# Substitutions in an antibody Fv against an SRPBCC domain-containing protein

The binder covers a surface of helices and neighbouring loops on an SRPBCC domain-containing protein from an Anaerolineales bacterium. Nonpolar and charged side chains lie side by side on the helices, while the loops contribute prolines, histidines and aspartates.

Target sequence: MRETMERRIRFQLDLKATPEEVWDAWLTAHTFFAPESKIDARPGGAYEMYFDLAAAPGSRGGEGLVFLALQRPHLISFTWNAPPHLADVRPQHTHITVRLEPLANGTRLHFCEDGFGQGGQWEQRIEYFRRAWGKVILPRLAYRFDKGPVDWAHPPDLDAYVDLVTEIRE

Starting Fv: VH: QVQLQESGPGLVKPSETLSLTCSISGVSDEFYDQSWIRQSPGKGLEWIGYIDELFMVNYNPSLKSRLTISVDTSKNQFSLKITSVTAADTAVYYCASLGPRRRKGLAYWGQGTPVTVSS VL: EIVLTQSPATLSVSPGGRASLSCRASQSVDDYLSWYQQKPGQAPRLVIYGASNRATDISPRFSGSRSGTDFNLTISRMQSGDFAVYFCQQVYKFPWTFGQGTKLEIK

This is the structural model for those sequences.
């Protein structure tokens, strides 16, 4: 049996919004993704997410990151990094692709992160983001379309939304 | 069984930095958030801050300029630092968590660690 | 910040009796109010979350309710282990805040 060196994090989420609305939500990241961001919506433009606003620049979250492809309304791809506490693997970027499939009554979002290494902090990196995407960020996107933009002073109750996100296993 | 345990020095001199850690045991990958709470005879229970599963931190504004909350996932530990402490910082310090479903209530608590600020 | 006012400060109840503790929020907290029990020398223990949901392993003798910004904790058939200090907490808006406590003591 060939051991795959390519580990991926894959999720699926159905939303009652149009592909255009879901695509546009990734450019208004403060509504679900992070309280502050830097977004230059073009290939090679910045796509940064600041989670810890009290930290020094470079240690606030997703930083030094760029868009790779922007094909409204069906594709967004960008680079991603480890959280600051996983410093050994933080300089090595991974790749995220968000693909939007139209449904009769909404959109099916396909999320994939790949480009993970092996050994060292990579296992912690993968498990952290399997949890972060699957139980926090993607459920919060569903919340955003049901209840409106996140009020970061009022943490959303995600209990009703975590089960909407399906992990895709190979 | 999830268990939280605070640790750190019980005595801190005025103007110095109070440093505490919260260790988590008995948990799988499902336990992500942490709050720090303190309790003093004169002020009751006071929420200090909260760090979520994406390590986003919210501090009590009354203390914010002196606080740092951080995480070391390799050790499954959360840390609290309070700089420039005074006698008003004397309290029992607790770490606590909402739990993996993030239900709106602190379901998990450490035993607490008393800290005295005195010269 | 949201102020939580508990009443009464002290409540005396006979064993086997019924206690009703009040917590009033200075503004809406939706259902995001929790109740904690604390015995001397111990950490607080979650009893009720989301205004009315019992925490894990909490007796059905405990119940929580909400009317607007007024919240109540009711304990029926009081047992010796129920005499403690009770705190409410809102987890609706940062900063999260606690009430000052109600001491529930044996009559």

Binder residues are marked HC (heavy chain) or LC (light chain), unmarked residues belong to the target, and numbering is sequential along each chain. All structures and effects on binding described here are computed predictions, with no laboratory measurement behind them.

## Step 1: LC lysine 93 to arginine

Relative to the starting design, LC lysine 93 to arginine is predicted to strengthen the association greatly. In CDR-L3, the lysine only grazes Ala153 and His154, whereas arginine rests against Ala153 and forms a salt bridge with Asp151. Both are positive, so the advantage probably lies in the reach and hydrogen-bonding geometry of the guanidinium group. New HC contacts also appear with Asp52, Pro83 and His85. The substitution is carried forward.

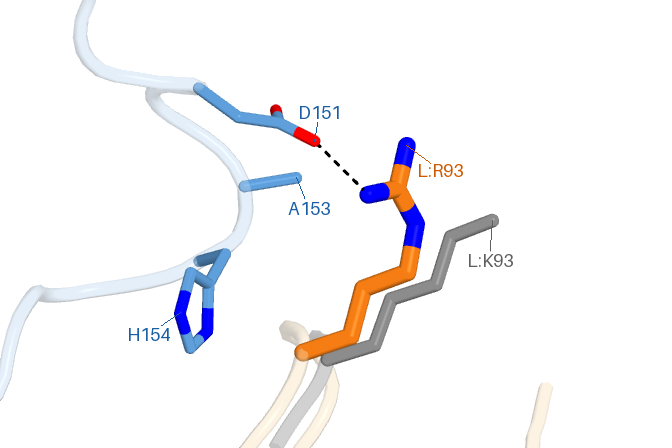
LC lysine 93 to arginine, with the old side chain gray, the new one orange, and target residues Asp151, Ala153 and His154 blue. Here and below, any dashes link polar atoms that lie close in one sampled model; the text follows the consensus of the predictions, so the two can differ.

## Step 2: HC leucine 54 to glycine

Put simply, HC leucine 54 to glycine is expected to leave the binder sticking about as tightly as before. This CDR-H2 leucine lies against Ala132, Val136 and Ile137, a nonpolar patch that glycine hardly reaches. Contacts with Pro83 and His85 also disappear, but new hydrogen bonds may compensate, joining the backbones of HC Val57 and Phe51, and HC Tyr59 to Asp52. Leucine stays.

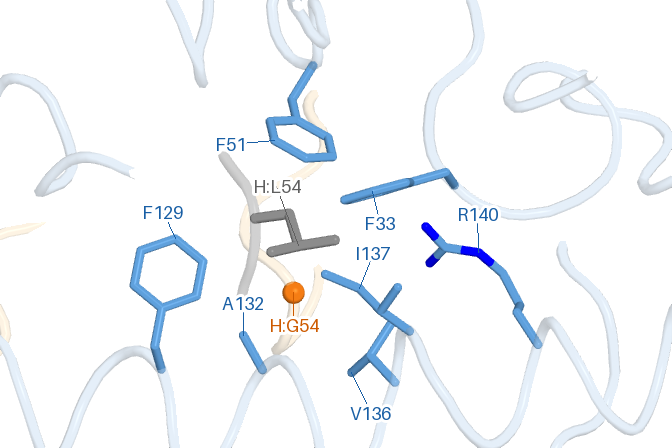
HC leucine 54 to glycine, with target residues including Ala132, Val136 and Ile137.

## Step 3: HC aspartate 29 to lysine and phenylalanine 55 to glycine

In the predictions, HC aspartate 29 to lysine together with HC phenylalanine 55 to glycine appears to boost binding. In CDR-H1, the aspartate has no stable contact and the lysine only brushes Arg131. In CDR-H2, removing the ring gives up packing against Pro83, His85 and Tyr128, leaving glycine at the fringe of Phe51, Asp52 and Tyr128. These contacts do not explain the gain, and this step alone cannot assign it to either substitution. Both are kept.

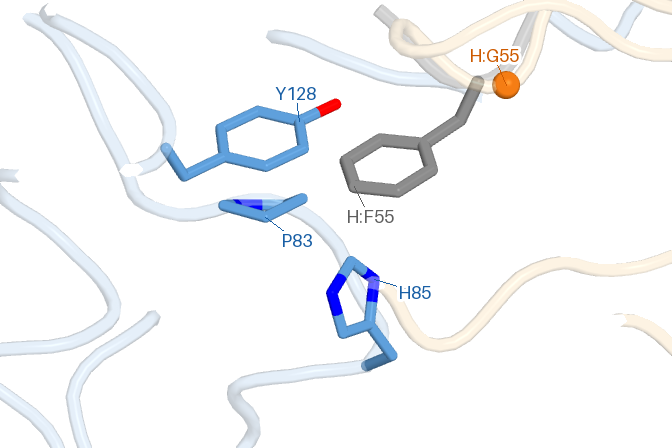
HC phenylalanine 55 to glycine, beside Pro83, His85 and Tyr128.

## Step 4: HC glycine 55 to histidine

Relative to the best design so far, HC glycine 55 to histidine greatly weakens the modelled association. Unlike glycine, histidine packs against His85 and hydrogen-bonds to it, but HC Val57 loses its packing with Asp52, as does HC Arg101 with Asp159. A side chain here may cost more in overall fit than it earns locally. Glycine is retained.

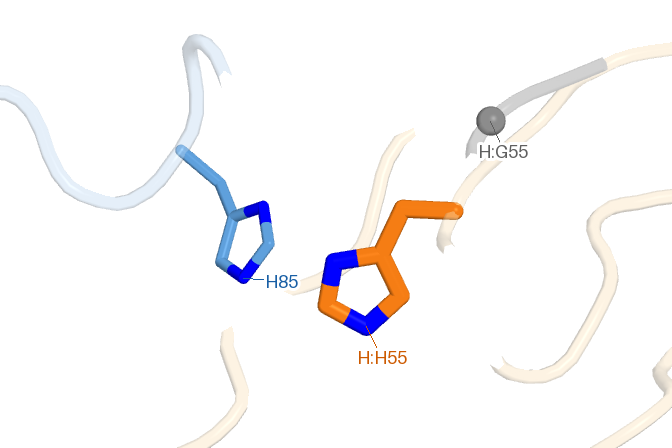
HC glycine 55 to histidine, beside His85.

## Step 5: LC phenylalanine 94 to tryptophan

LC phenylalanine 94 to tryptophan is predicted to make the binder stick less tightly. Either CDR-L3 residue contacts Ala153 and Pro155 and shares a backbone hydrogen bond with Ala153. Tryptophan adds a hydrogen bond to the Trp152 backbone, and HC Lys104 gains a salt bridge with Asp157, while HC Arg101 stops packing against Asp159. The contacts offer no clear reason for the decline, and phenylalanine stays.

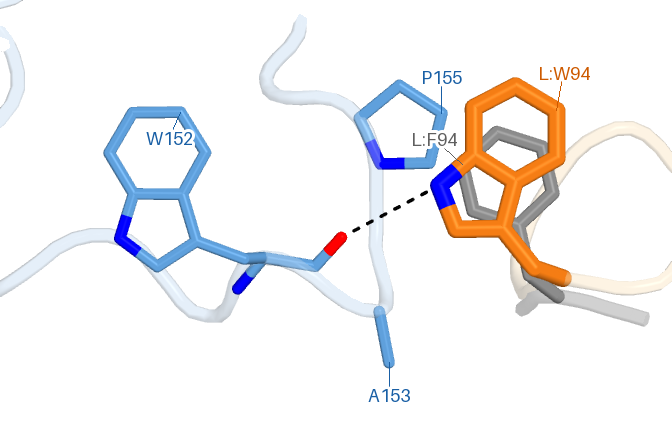
LC phenylalanine 94 to tryptophan, with Trp152, Ala153 and Pro155.

## Step 6: HC arginine 101 to aspartate and LC tyrosine 92 to tryptophan

As computed, HC arginine 101 to aspartate with LC tyrosine 92 to tryptophan appears to compromise binding severely. Beforehand, the CDR-H3 arginine lies against Asp159, and the CDR-L3 tyrosine holds His154 through packing and a backbone hydrogen bond. The variant cannot be placed reliably on the target, so its contacts are unknown. Repulsion between the new aspartate and Asp159 is plausible, but either substitution could be responsible. Neither is kept.

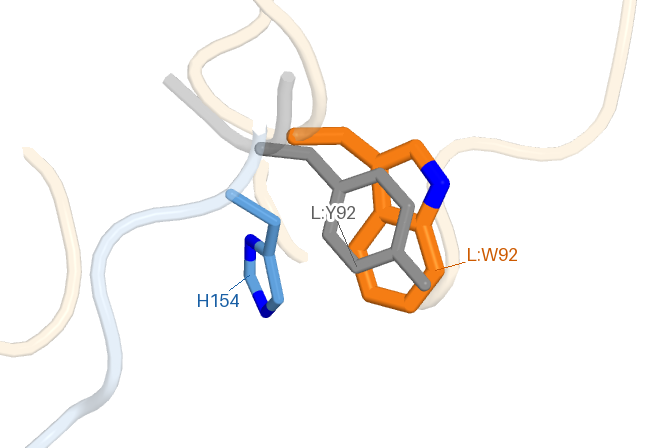
LC tyrosine 92 to tryptophan near His154, with the variant laid onto the earlier design's pose.

## Step 7: LC arginine 93 to tryptophan

Against the best design so far, LC arginine 93 to tryptophan sharply weakens the predicted association. The indole lies against His154, giving up arginine's salt bridge with Asp151 and its contact with Ala153. LC Phe94 also loses its backbone hydrogen bond to Ala153, and new hydrogen bonds to Pro155 and Asp157 elsewhere seem not to compensate. As with lysine, the absent salt bridge is a likely cause. Arginine remains.

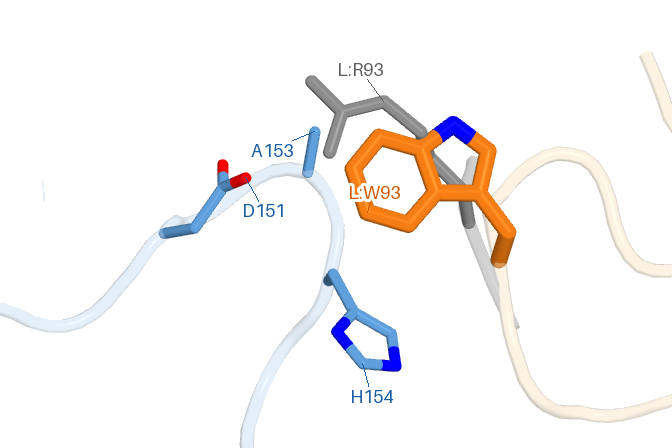
LC arginine 93 to tryptophan, with Asp151, Ala153 and His154.

## Step 8: HC glutamine 34 to tryptophan

Put simply, HC glutamine 34 to tryptophan makes the modelled binder stick more tightly. Neither residue at this CDR-H1 position has a lasting target contact, but nearby HC Phe31 now settles against Arg131, Ala132 and Val136. The effect is presumably indirect, with the large ring supporting a useful loop conformation. Tryptophan is carried forward.

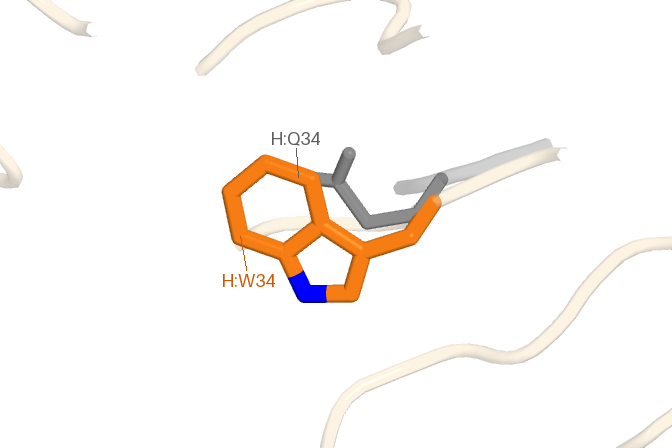
HC glutamine 34 to tryptophan, with no target residue close enough to draw.

## Step 9: HC leucine 54 to tyrosine

In the predictions, HC leucine 54 to tyrosine appears to compromise binding greatly. Tyrosine keeps leucine's contacts with Phe51, Tyr128 and Ile137, adds Ala132 and Val136, and makes a backbone hydrogen bond to Tyr128. However, HC Phe31 comes away from Arg131 and Ala132. Since glycine is tolerated in step 2, excess bulk may matter more here than lost packing. Leucine is retained.

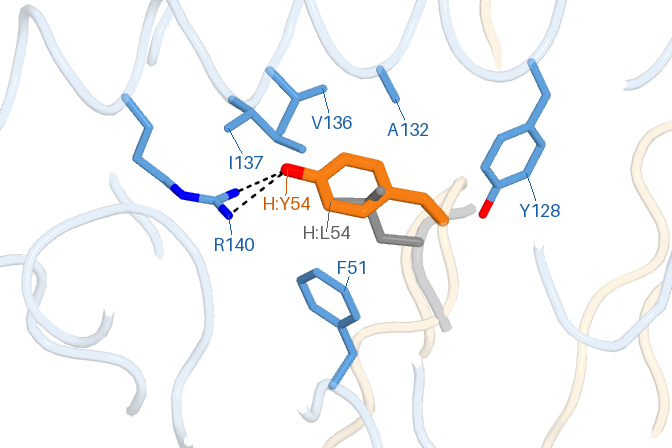
HC leucine 54 to tyrosine, among Phe51, Tyr128, Ala132, Val136, Ile137 and Arg140.

## Step 10: HC asparagine 58 to leucine and arginine 102 to methionine

Relative to the best design so far, HC asparagine 58 to leucine with HC arginine 102 to methionine weakens the computed association. In CDR-H2, asparagine and leucine alike only skim Trp152. In CDR-H3, methionine loses arginine's faint contact with Pro155, Pro156 and Leu158. Both changes introduce nonpolar groups with little to pack against on the target, which may be unfavorable, but their effects cannot be separated. Both are dropped.

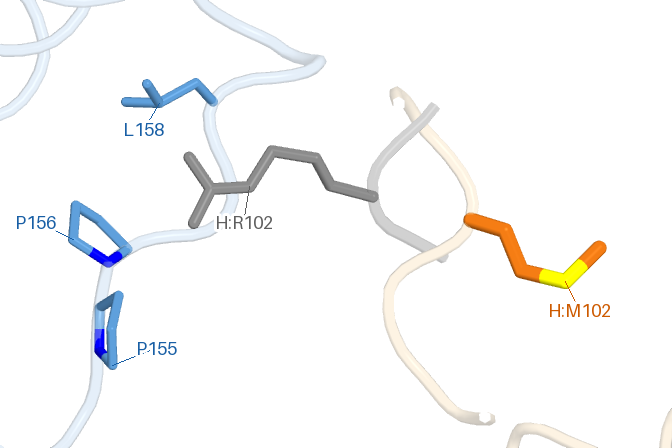
HC arginine 102 to methionine, with Pro155, Pro156 and Leu158.

## Step 11: HC glycine 55 to methionine

HC glycine 55 to methionine is expected to make the binder stick far less tightly. Where glycine merely borders Phe51 and Asp52, methionine reaches Pro84, and HC Leu54 gains contact with Ala132 and Val136. A flexible, nonpolar side chain thus fares poorly, as histidine does, suggesting a need for glycine's small size or backbone freedom. Glycine stays.

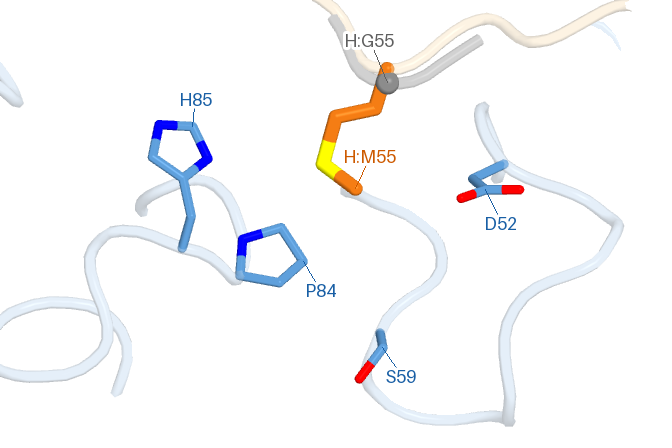
HC glycine 55 to methionine, with Asp52, Ser59, Pro84 and His85.

## Step 12: HC tryptophan 34 to leucine

As modelled, HC tryptophan 34 to leucine appears to compromise binding. Neither residue steadily touches the target, and contacts gained elsewhere with Arg131, Asp157 and Asp159 do not explain the decline. Because tryptophan outperforms both glutamine and leucine, its size or shape may count for more than hydrophobicity alone. It is retained.

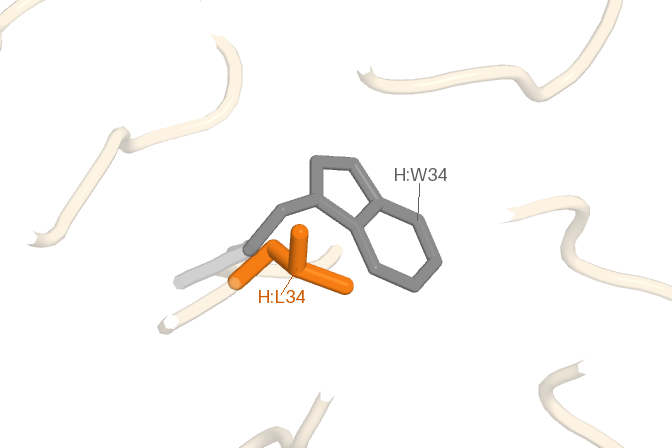
HC tryptophan 34 to leucine, with no target residue near enough to show.

## Step 13: HC glycine 55 to tyrosine

Compared with the best design so far, HC glycine 55 to tyrosine greatly weakens the predicted association. Tyrosine replaces glycine's marginal contacts with packing against Pro83, His85 and Tyr128, much like the original phenylalanine, and hydrogen-bonds to His85. Added contact again fails to help, consistent with a loop that sits better without a side chain here. Glycine is kept.

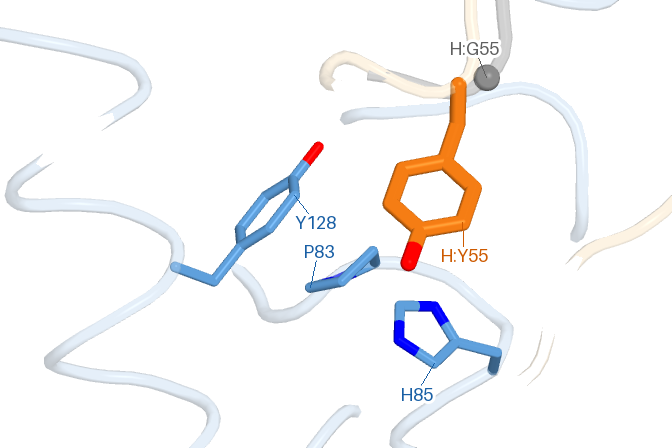
HC glycine 55 to tyrosine, beside Pro83, His85 and Tyr128.

## Step 14: HC phenylalanine 31 to aspartate

Put simply, HC phenylalanine 31 to aspartate is predicted to make the binder stick much less tightly. This CDR-H1 position still touches Arg131 but loses Ala132 and Val136, and the salt bridge between HC Glu53 and Arg131 disappears. A carboxylate probably suits this nonpolar part of the helix poorly, even with a positive residue nearby. Phenylalanine remains.

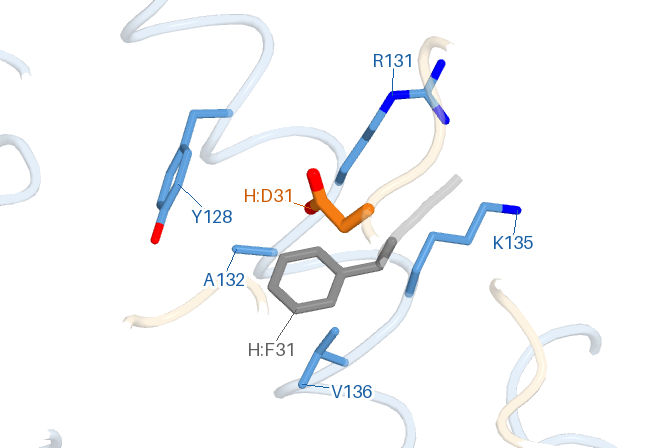
HC phenylalanine 31 to aspartate, with Tyr128, Arg131, Ala132, Lys135 and Val136.

## Step 15: HC lysine 29 to aspartate

In the predictions, HC lysine 29 to aspartate appears to boost binding. Lysine brushes Arg131 and Lys135, so removing it may relieve repulsion. Yet aspartate sits near the like-charged Glu127, and HC Phe31 loses contact with Arg131, leaving the explanation uncertain. This return to the starting residue is kept, and it suggests that the gain in step 3 comes from HC Gly55.

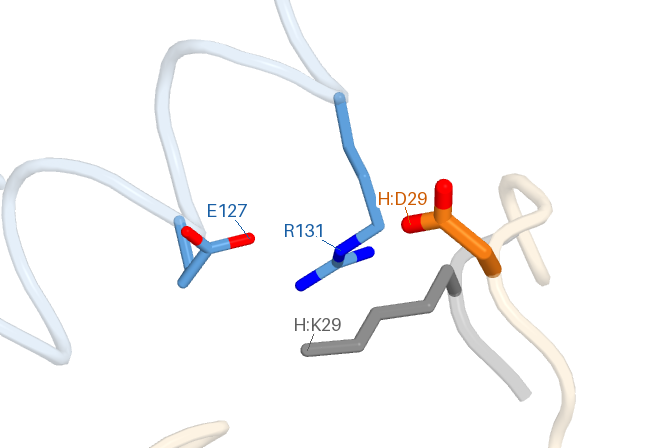
HC lysine 29 to aspartate, with Glu127 and Arg131.

## The design with LC Arg93, HC Trp34 and HC Gly55

The best design overall is that of step 15, which is predicted to bind far better than the start. It combines LC lysine 93 to arginine, HC glutamine 34 to tryptophan and HC phenylalanine 55 to glycine, and its interface is modelled with confidence.

Final Fv: VH: QVQLQESGPGLVKPSETLSLTCSISGVSDEFYDWSWIRQSPGKGLEWIGYIDELGMVNYNPSLKSRLTISVDTSKNQFSLKITSVTAADTAVYYCASLGPRRRKGLAYWGQGTPVTVSS VL: EIVLTQSPATLSVSPGGRASLSCRASQSVDDYLSWYQQKPGQAPRLVIYGASNRATDISPRFSGSRSGTDFNLTISRMQSGDFAVYFCQQVYRFPWTFGQGTKLEIK

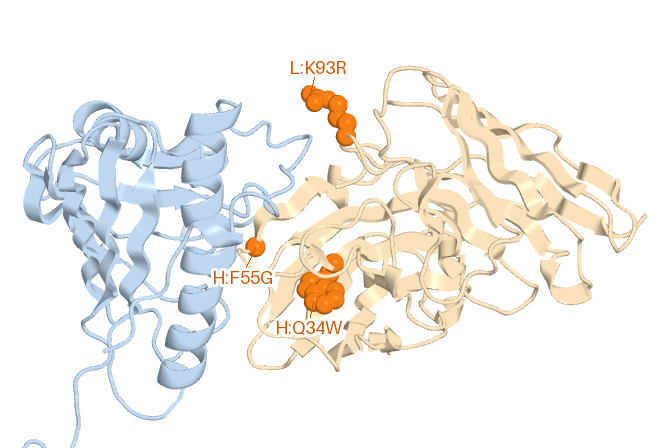
The whole final complex, with the target pale blue, the binder pale orange and the side chains that differ from the start as orange spheres.

Along the target loop from Asp151 to Pro155, the predictions favor arginine at LC 93 to pair with Asp151, flanked by LC Tyr92 and LC Phe94, which provide aromatic packing and backbone hydrogen bonds. Around Phe51 and the helix bearing Val136, the modelled interface rests on nonpolar HC Phe31, HC Leu54 and HC Met56, although glycine is tolerated at HC 54 in an earlier design. Salt bridges complete it: HC Glu30 with Lys135, HC Glu53 with Arg131, and HC Arg101 with Asp159 and Asp163.

The predictions also favor glycine at HC 55 and tryptophan at HC 34, despite their having little or no direct contact. They disfavor large side chains at HC 55, tyrosine at HC 54, aspartate at HC 31 and tryptophan at LC 93 or LC 94. On this surface, adding bulk to gain contacts repeatedly lowers predicted binding.